User: The target is the ATP synthase epsilon chain from Aliarcobacter butzleri.

Target sequence: MDTIKLSIVTPNGEIFNDDVKTVTLPGKEGEFGVLPGHSSLVSSLTVGVIVIEKVDSTEAVAINWGHVKVDEKSVDVLADGAIALTAGKDSEIAKNIEAAKELVNSVKDSNISVAAVEAKINSFA

Starting nanobody, numbered sequentially along the chain: QVQLVESGGGLVQAGGSLRLSCAASGSHKSAWDYGWYRQAPGKQRELVAAIIDKIQNSYADSVKGRFTLSRDNAKNTVYLQMNSLKPEDTAVYYCNVMQVDAYWGQGTQVTVSS

The two are predicted to dock like this:
Amino acid sequence: MDTIKLSIVTPNGEIFNDDVKTVTLPGKEGEFGVLPGHSSLVSSLTVGVIVIEKVDSTEAVAINWGHVKVDEKSVDVLADGAIALTAGKDSEIAKNIEAAKELVNSVKDSNISVAAVEAKINSFA
Amino acid sequence: QVQLVESGGGLVQAGGSLRLSCAASGSHKSAWDYGWYRQAPGKQRELVAAIIDKIQNSYADSVKGRFTLSRDNAKNTVYLQMNSLKPEDTAVYYCNVMQVDAYWGQGTQVTVSS
């Protein structure tokens, strides 16, 4: 199975940069998945969780809002805020889960259920 | 190499307006995606507004309805029209391209007094 390059950055630095099998993104019109060879698109992202499937692991990044550019070989996300949920030691993961909840709860102009996003964040604890 | 220069900041009373400019030069003049960012004292830099794919602009919740992006392709310039300014909009404002190991310029200071 081919991979696609995923980059997630914020105005304050890089959050994720690696080759992945698939990524699921919280688009404003609903969640959507990207596989290698996906047609080009640009989309706005709403509050939610980016779910990342690598060859041997699943990772997740919570975001408050942003946008994504997709082409056949890359997915480039710029988010205003982003918290990696699954990176680091167990003590760091717990702190990141709480930080992600704060980030998500700060979003005011969204039709997305914050409770549903928090449940998804908690599933990575 | 693209060079981005911010201008148009200043001191304004609450409720006032300013128009920021981001002038681009160099080999990447056409078909660029831009973001406007700001950094208030003691805070991290945040994304304020983005022009993406020429047909869809996006804005931070805190500025929706008050700030408007526009582009003048003849001048290779992106504008951020800021209306109904509030003291919490006080920050250094930066523009940057959306694809980059960012070179951050000096920015342009916006100060909103009550």
């Amino acid at each position: 199975m081919d991979t696609i390059k995923l980059s997630i950055v914020t105005p304050n630095g890089e959050i994720f940069n690696d080759d992945v099998k698939t990524v699921t993104l919280p688009g404003k019109e609903g969640e959507f998945g990207v596989l290698p060879g996906h047609s080009s698109l640009v989309s706005s992202l709403t509050v939610g969780v980016i779910v990342i499937e690598k060859v041997d692991s699943t990772e997740a990044v919570a975001i408050n809002w942003g946008h994504v550019k997709v082409d056949e070989k890359s997915v480039d996300v710029l988010a205003d805020g982003a918290i990696a949920l699954t990176a680091g030691k167990d003590s760091e993961i717990a702190k990141n889960i709480e930080a992600a909840k704060e980030l998500v709860n700060s979003v005011k102009d969204s039709n997305i259920s914050v409770a549903a996003v928090e449940a998804k964040i908690n599933s990575f604890a | 190499q693209v060079q981005l220069v911010e201008s148009g900041g200043g001191l304004v009373q609450a409720g006032g307006s300013l128009r920021l400019s981001c002038a681009a030069s160099g080999s990447h003049k056409s078909a660029w995606d831009y973001g406007w960012y700001r950094q208030a004292p003691g805070k991290q830099r945040e994304l304020v507004a983005a022009i993406i794919d020429k047909i869809q602009n996006s804005y931070a919740d805190s500025v929706k309805g008050r700030f408007t992006l526009s582009r003048d392709n003849a001048k290779n310039t992106v504008y951020l029209q800021m209306n109904s300014l509030k003291p919490e909009d006080t920050a250094v404002y930066y523009c940057n391209v959306m694809q980059v190991d960012a070179y951050w310029g000096q920015g342009t200071q916006v100060t909103v007094s009550s």

All structures and effects discussed here are predicted by models, and none has been checked by experiment.

What does S58D do in the binder's CDR2?

Expert: Predicted affinity is higher. Serine only grazes the target's W65 and H67, whereas aspartate rests against H67 and hydrogen-bonds to it and to S44. Binder Q56 also gains a hydrogen bond to S44. A carboxylate seems well suited to this polar patch, and the mutant becomes the best design so far.

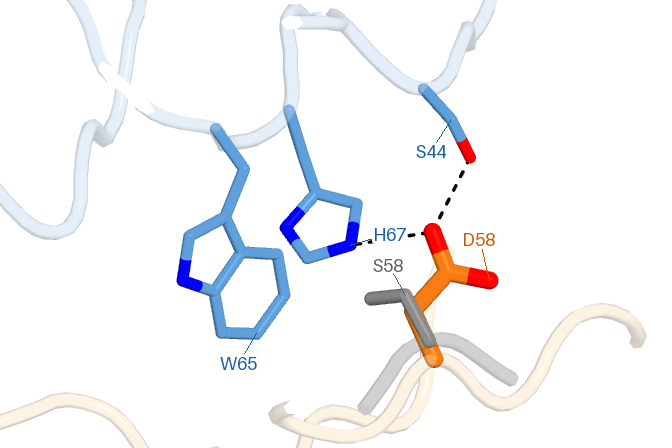
S58D near target S44, W65 and H67, with the old side chain gray, the new one orange and target residues blue. Only one of the repeated predictions is pictured each time, with dashes for its possible hydrogen bonds; the description keeps to bonds found in a majority of the models.

User: What about lengthening that side chain with D58E?

Expert: It scores about level with the best design so far. Glutamate keeps the bond to target S44 and forms a salt bridge with K28, but leaves H67. Elsewhere the binder gains polar contacts with target K108 and D109 and loses packing against L78 and V42. These changes may cancel out, and D58 stays.

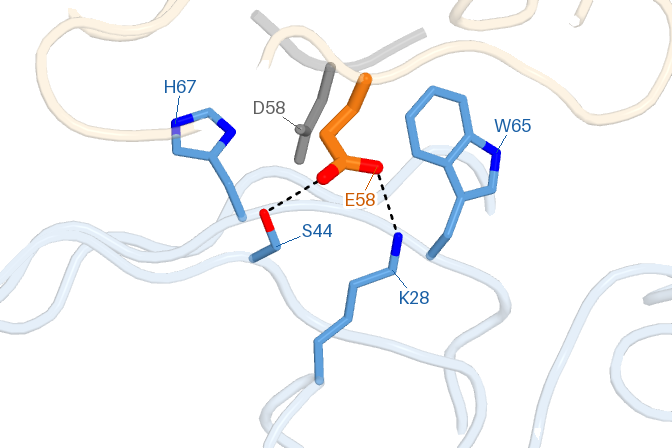
D58E with target K28, S44, W65 and H67.

User: How does I52L fare, also in CDR2?

Expert: This mutant scores above the best design so far and replaces it. Isoleucine touches target V42 and H67, while leucine touches only H67. Binder Q56 loses its bond to S44, but D58 gains a salt bridge with target K28. The benefit may therefore be indirect, with leucine's shape letting the loop settle differently.

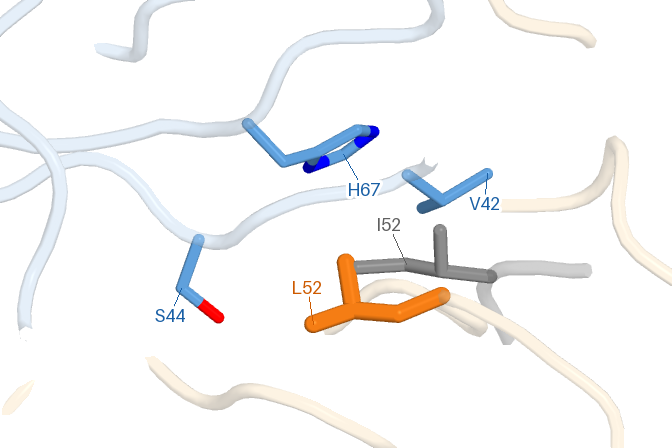
I52L with target V42, S44 and H67.

User: And D33G in CDR1?

Expert: Predicted affinity is higher, so D33G joins S58D and I52L. Aspartate's salt bridge with target K69 disappears, and glycine makes no lasting contact. However, the neighboring binder W32 now lies against target V42, V68 and K69. Glycine probably gives the tryptophan room or backbone freedom to settle there. That appears to outweigh both the salt bridge and the framework's loss of packing against target L78 and a hydrogen bond to P11.

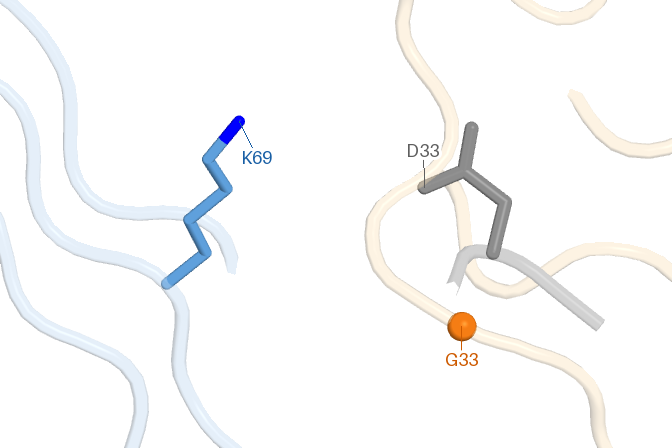
D33G with target K69.

User: What happens with an aromatic ring at 52, L52F?

Expert: Predicted affinity is essentially unchanged. In the best design so far, leucine now touches both V42 and H67 of the target, and phenylalanine does the same, while binder D58 loses its bond to S44. The ring fits but finds no new partner, so L52 stays.

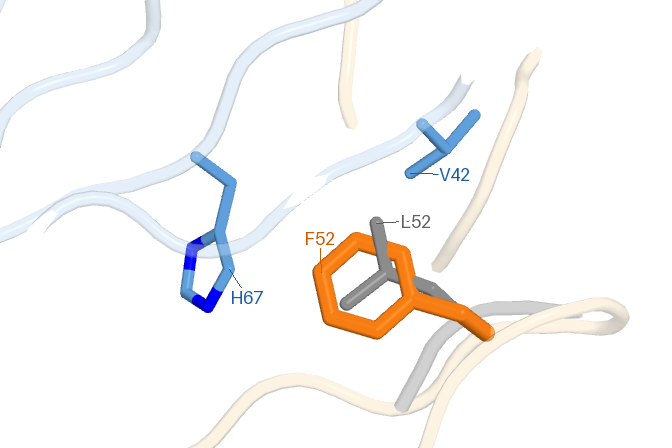
L52F with target V42 and H67.

User: Does S30A in CDR1 change anything?

Expert: It scores about the same, and S30 is kept. Serine and alanine both merely brush target K69, so the hydroxyl seems to contribute little.

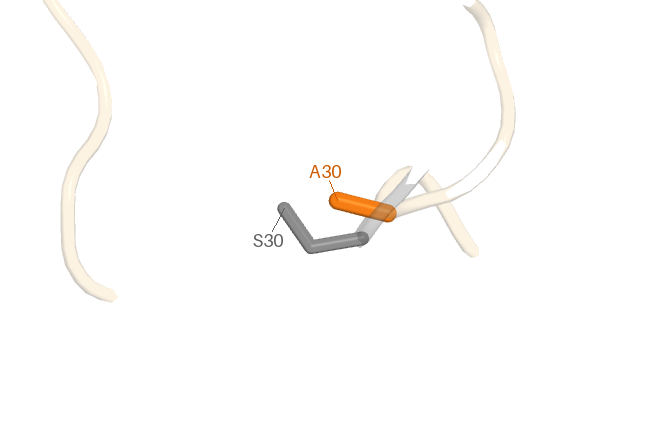
S30A, with no target residue near enough to be drawn.

User: What does V100D do in CDR3?

Expert: Predicted affinity is far lower. Valine nestles against target S7, V9 and D76, and aspartate holds on to none of them. Binder W32 also loses target L78, and binder M98 loses H67. A charged group is probably costly to bury beside V9, and D76 may repel it. V100 stays.

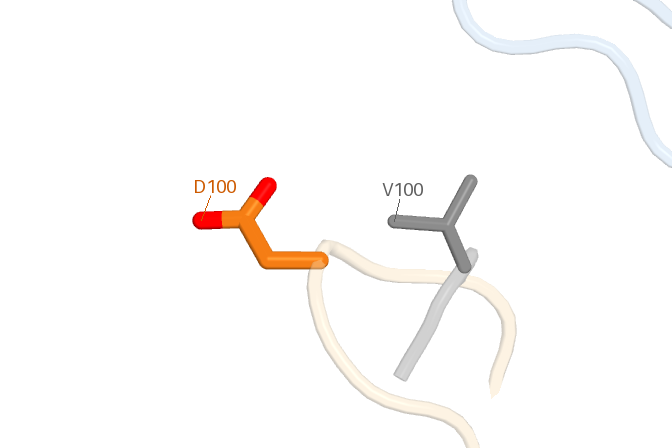
V100D, with the old binder overlaid on the new pose and no target residue near enough to be drawn.

User: How about Y59S in CDR2?

Expert: The mutant scores far below the best design so far and is dropped. Tyrosine and serine both have only glancing contact with target W65, so the contacts do not explain the loss.

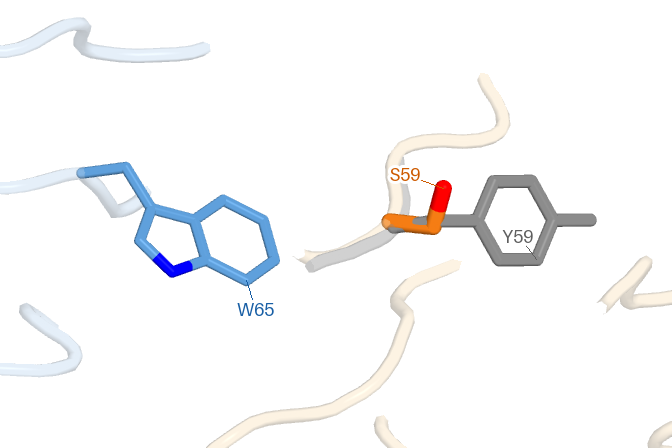
Y59S with target W65.

User: And a larger, nonpolar residue there, Y59L?

Expert: Predicted affinity is lower, though the fall is smaller than with serine. Leucine, like tyrosine, only skims target W65. Tyrosine may instead support the nanobody's own structure next to D58, a role leucine could only partly fill. Y59 stays.

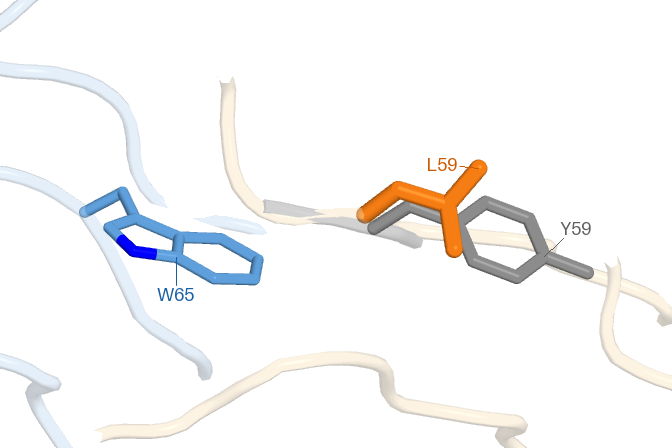
Y59L with target W65.

User: What comes of M98Y in CDR3?

Expert: It scores on a par with the best design so far. Tyrosine preserves methionine's packing against target H67 and L78 and adds a hydrogen bond to H67. The extra bond brings no clear gain, perhaps because it only replaces one to water, and M98 is retained.

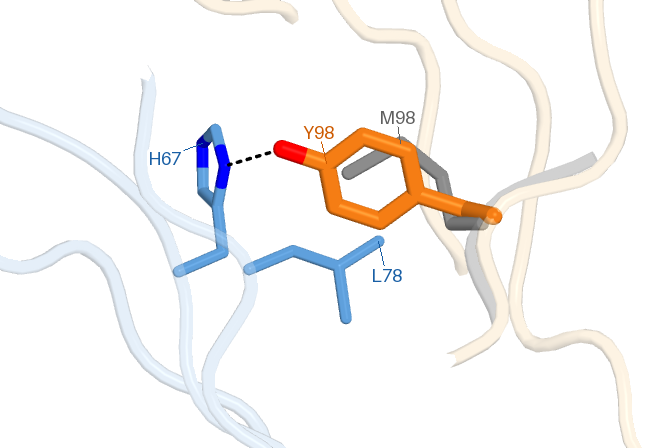
M98Y with target H67 and L78.

User: What about I55V in CDR2?

Expert: Predicted affinity hardly moves. Isoleucine leans on target S43, and the shorter valine on V42 instead. One small contact is exchanged for another, and I55 stays.

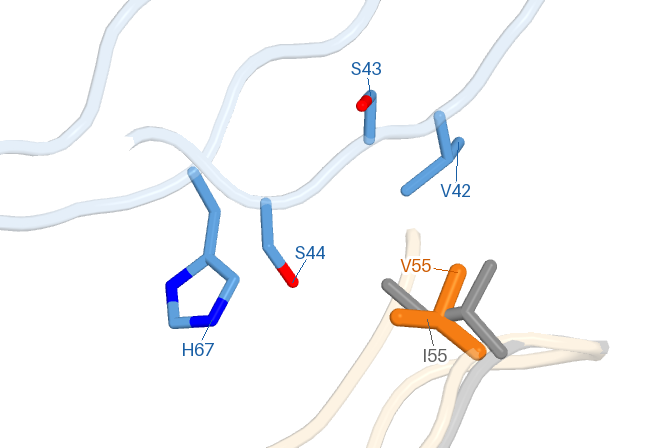
I55V with target V42, S43, S44 and H67.

User: And removing that side chain with I55G?

Expert: This mutant also scores about the same and is not adopted. Glycine gives up the contact with target S43 and makes no persistent one of its own, while binder Q56 regains its hydrogen bond to S44. Together with valine, this suggests that the side chain at 55 is dispensable.

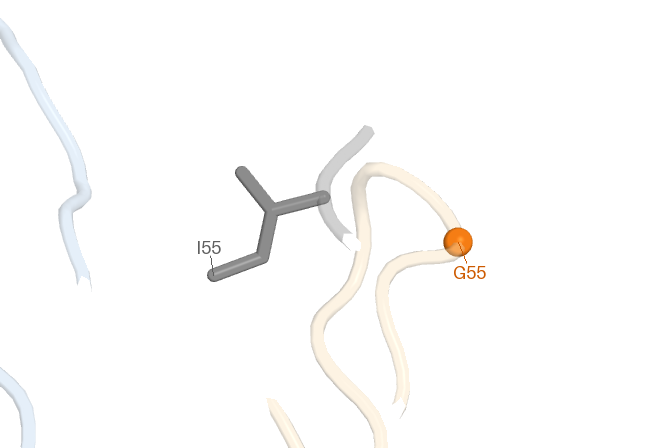
I55G, with the old binder overlaid on the new pose and no target residue near enough to be drawn.

User: How does a bigger aromatic at 59 do, Y59W?

Expert: It scores far below the best design so far. Tyrosine's light contact with target W65 has no counterpart to compare, because the mutant cannot be placed reliably on the target. Size and aromaticity alone seem insufficient to replace Y59, which stays.

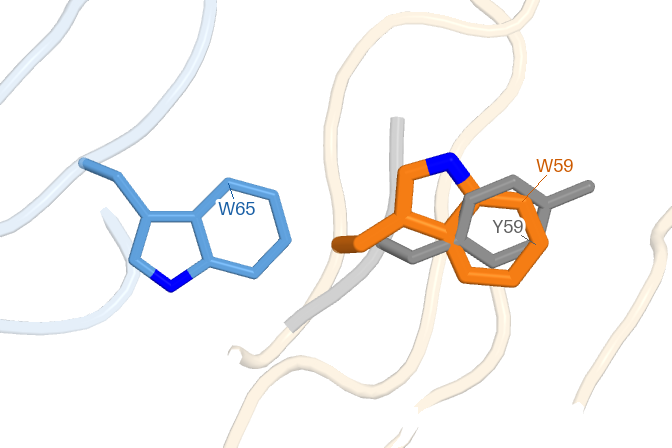
Y59W with target W65, the mutant overlaid on the earlier design's pose.

User: What about a positive charge there, Y59R?

Expert: Predicted affinity is again far lower, and the modelled binding position is too uncertain to read contacts from. With small, aliphatic, bulky and charged replacements all losing, tyrosine's particular shape probably matters more than its slight touch on target W65. It is kept.

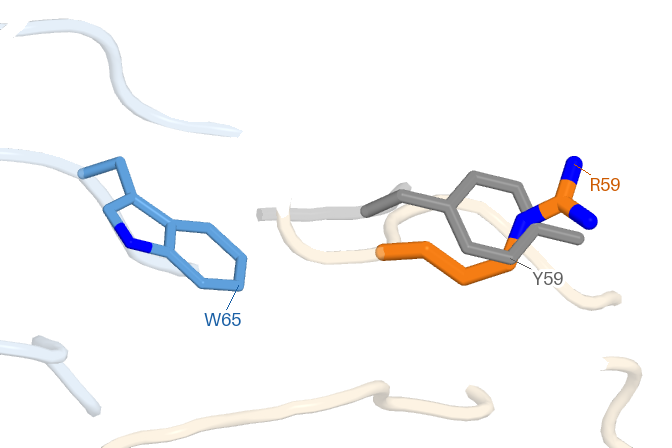
Y59R with target W65.

User: What does M98V do?

Expert: The mutant scores below the best design so far. Methionine spans target H67 and L78, but valine reaches only L78. Binder L47 and V100 pick up L78, while W32 loses it and V100 loses target D76. Since tyrosine is tolerated, position 98 seems to need enough length to reach H67. M98 stays.

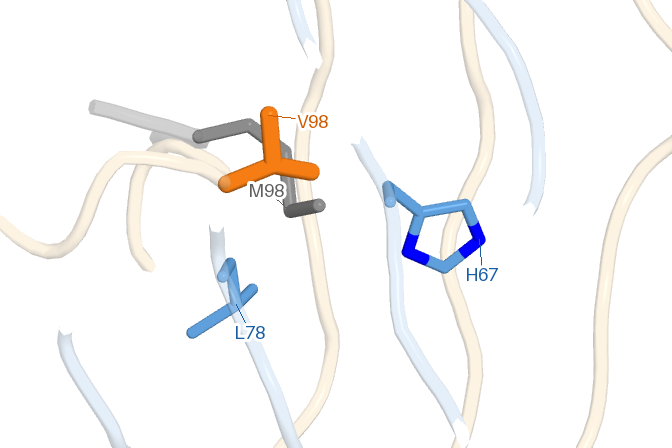
M98V with target H67 and L78.

User: And V100G?

Expert: Predicted affinity is far lower, so valine remains. Its packing against target S7, V9 and D76 shrinks to a faint contact with D76. As with aspartate, binder W32 loses target L78 and binder M98 loses H67. Glycine adds no charge, so the likely common cause is the loss of a nonpolar anchor that also steadies nearby contacts.

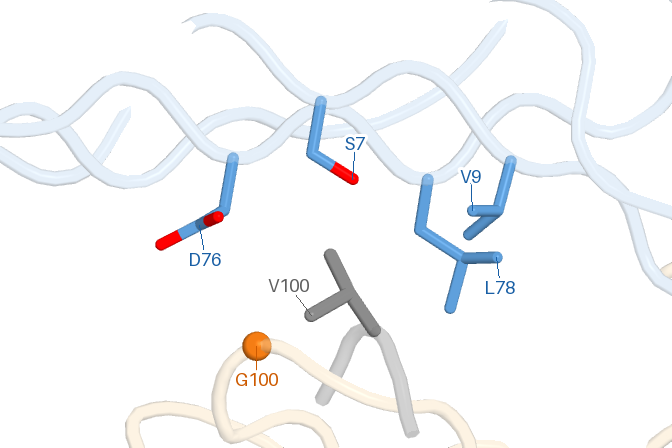
V100G with target S7, V9, D76 and L78.

User: How does A50P fare in CDR2?

Expert: It scores below the best design so far and is not kept. Alanine scarcely meets target H67, whereas proline presses against both W65 and H67. However, binder W32, M98 and V100 lose their contacts with target V42, H67 and D76, respectively. Proline may distort the backbone or nudge the binder aside, costing more than it adds.

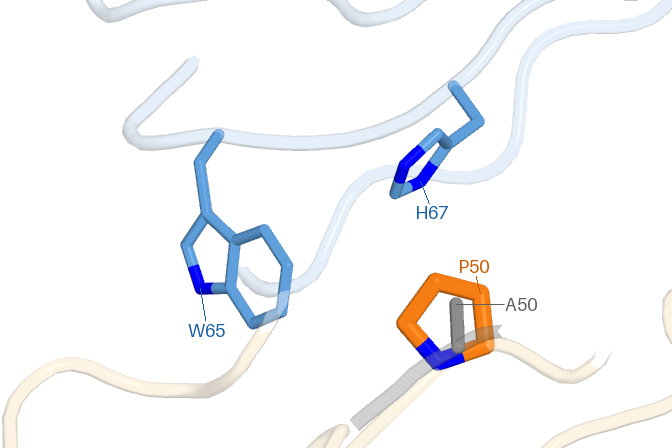
A50P with target W65 and H67.

User: Which design is best overall, and what does this target want from a binder?

Expert: The best design combines S58D, I52L and D33G. Its predicted affinity is far higher than that of the starting nanobody, and its interface is modelled with confidence.

Final sequence: QVQLVESGGGLVQAGGSLRLSCAASGSHKSAWGYGWYRQAPGKQRELVAAILDKIQNDYADSVKGRFTLSRDNAKNTVYLQMNSLKPEDTAVYYCNVMQVDAYWGQGTQVTVSS

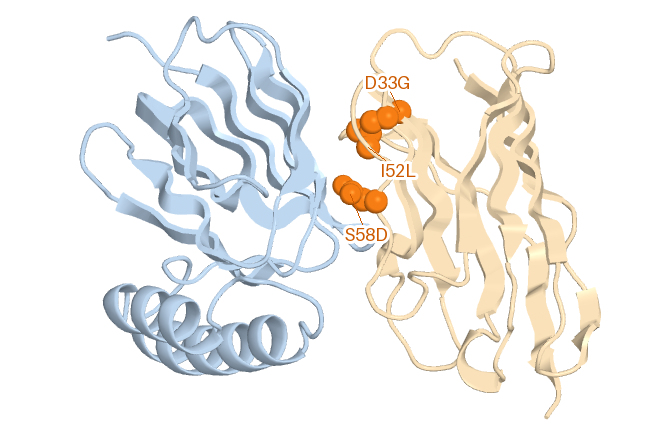
The final complex, with the target pale blue, the binder pale orange and side chains that differ from the start shown as orange spheres.

The predictions favor nonpolar and aromatic side chains across the target's strands. Binder W32 covers target V42, H67, V68, K69 and L78, apparently helped by glycine at 33. Valine at 100 sits against S7, V9 and D76. Position 98 does best with methionine or tyrosine, long enough to span H67 and L78, and position 52 with leucine or phenylalanine against V42 and H67.

Beside this patch, they favor an acidic residue at binder position 58, facing target K28 and S44, with aspartate also bonding to H67. The framework supplies further contacts, though no mutant probes them: binder Y37, R45 and W104 meet target P11, L47 and A60 meet W65, and D61 and K64 meet D109.

Positions 30 and 55 tolerate the smaller residues tried. The predictions argue against aspartate or glycine at 100, a short valine at 98, proline at 50 and replacing Y59, despite how little it touches the target. A new contact seems to help only when the surrounding fit holds, and even a salt bridge can be worth giving up for better packing.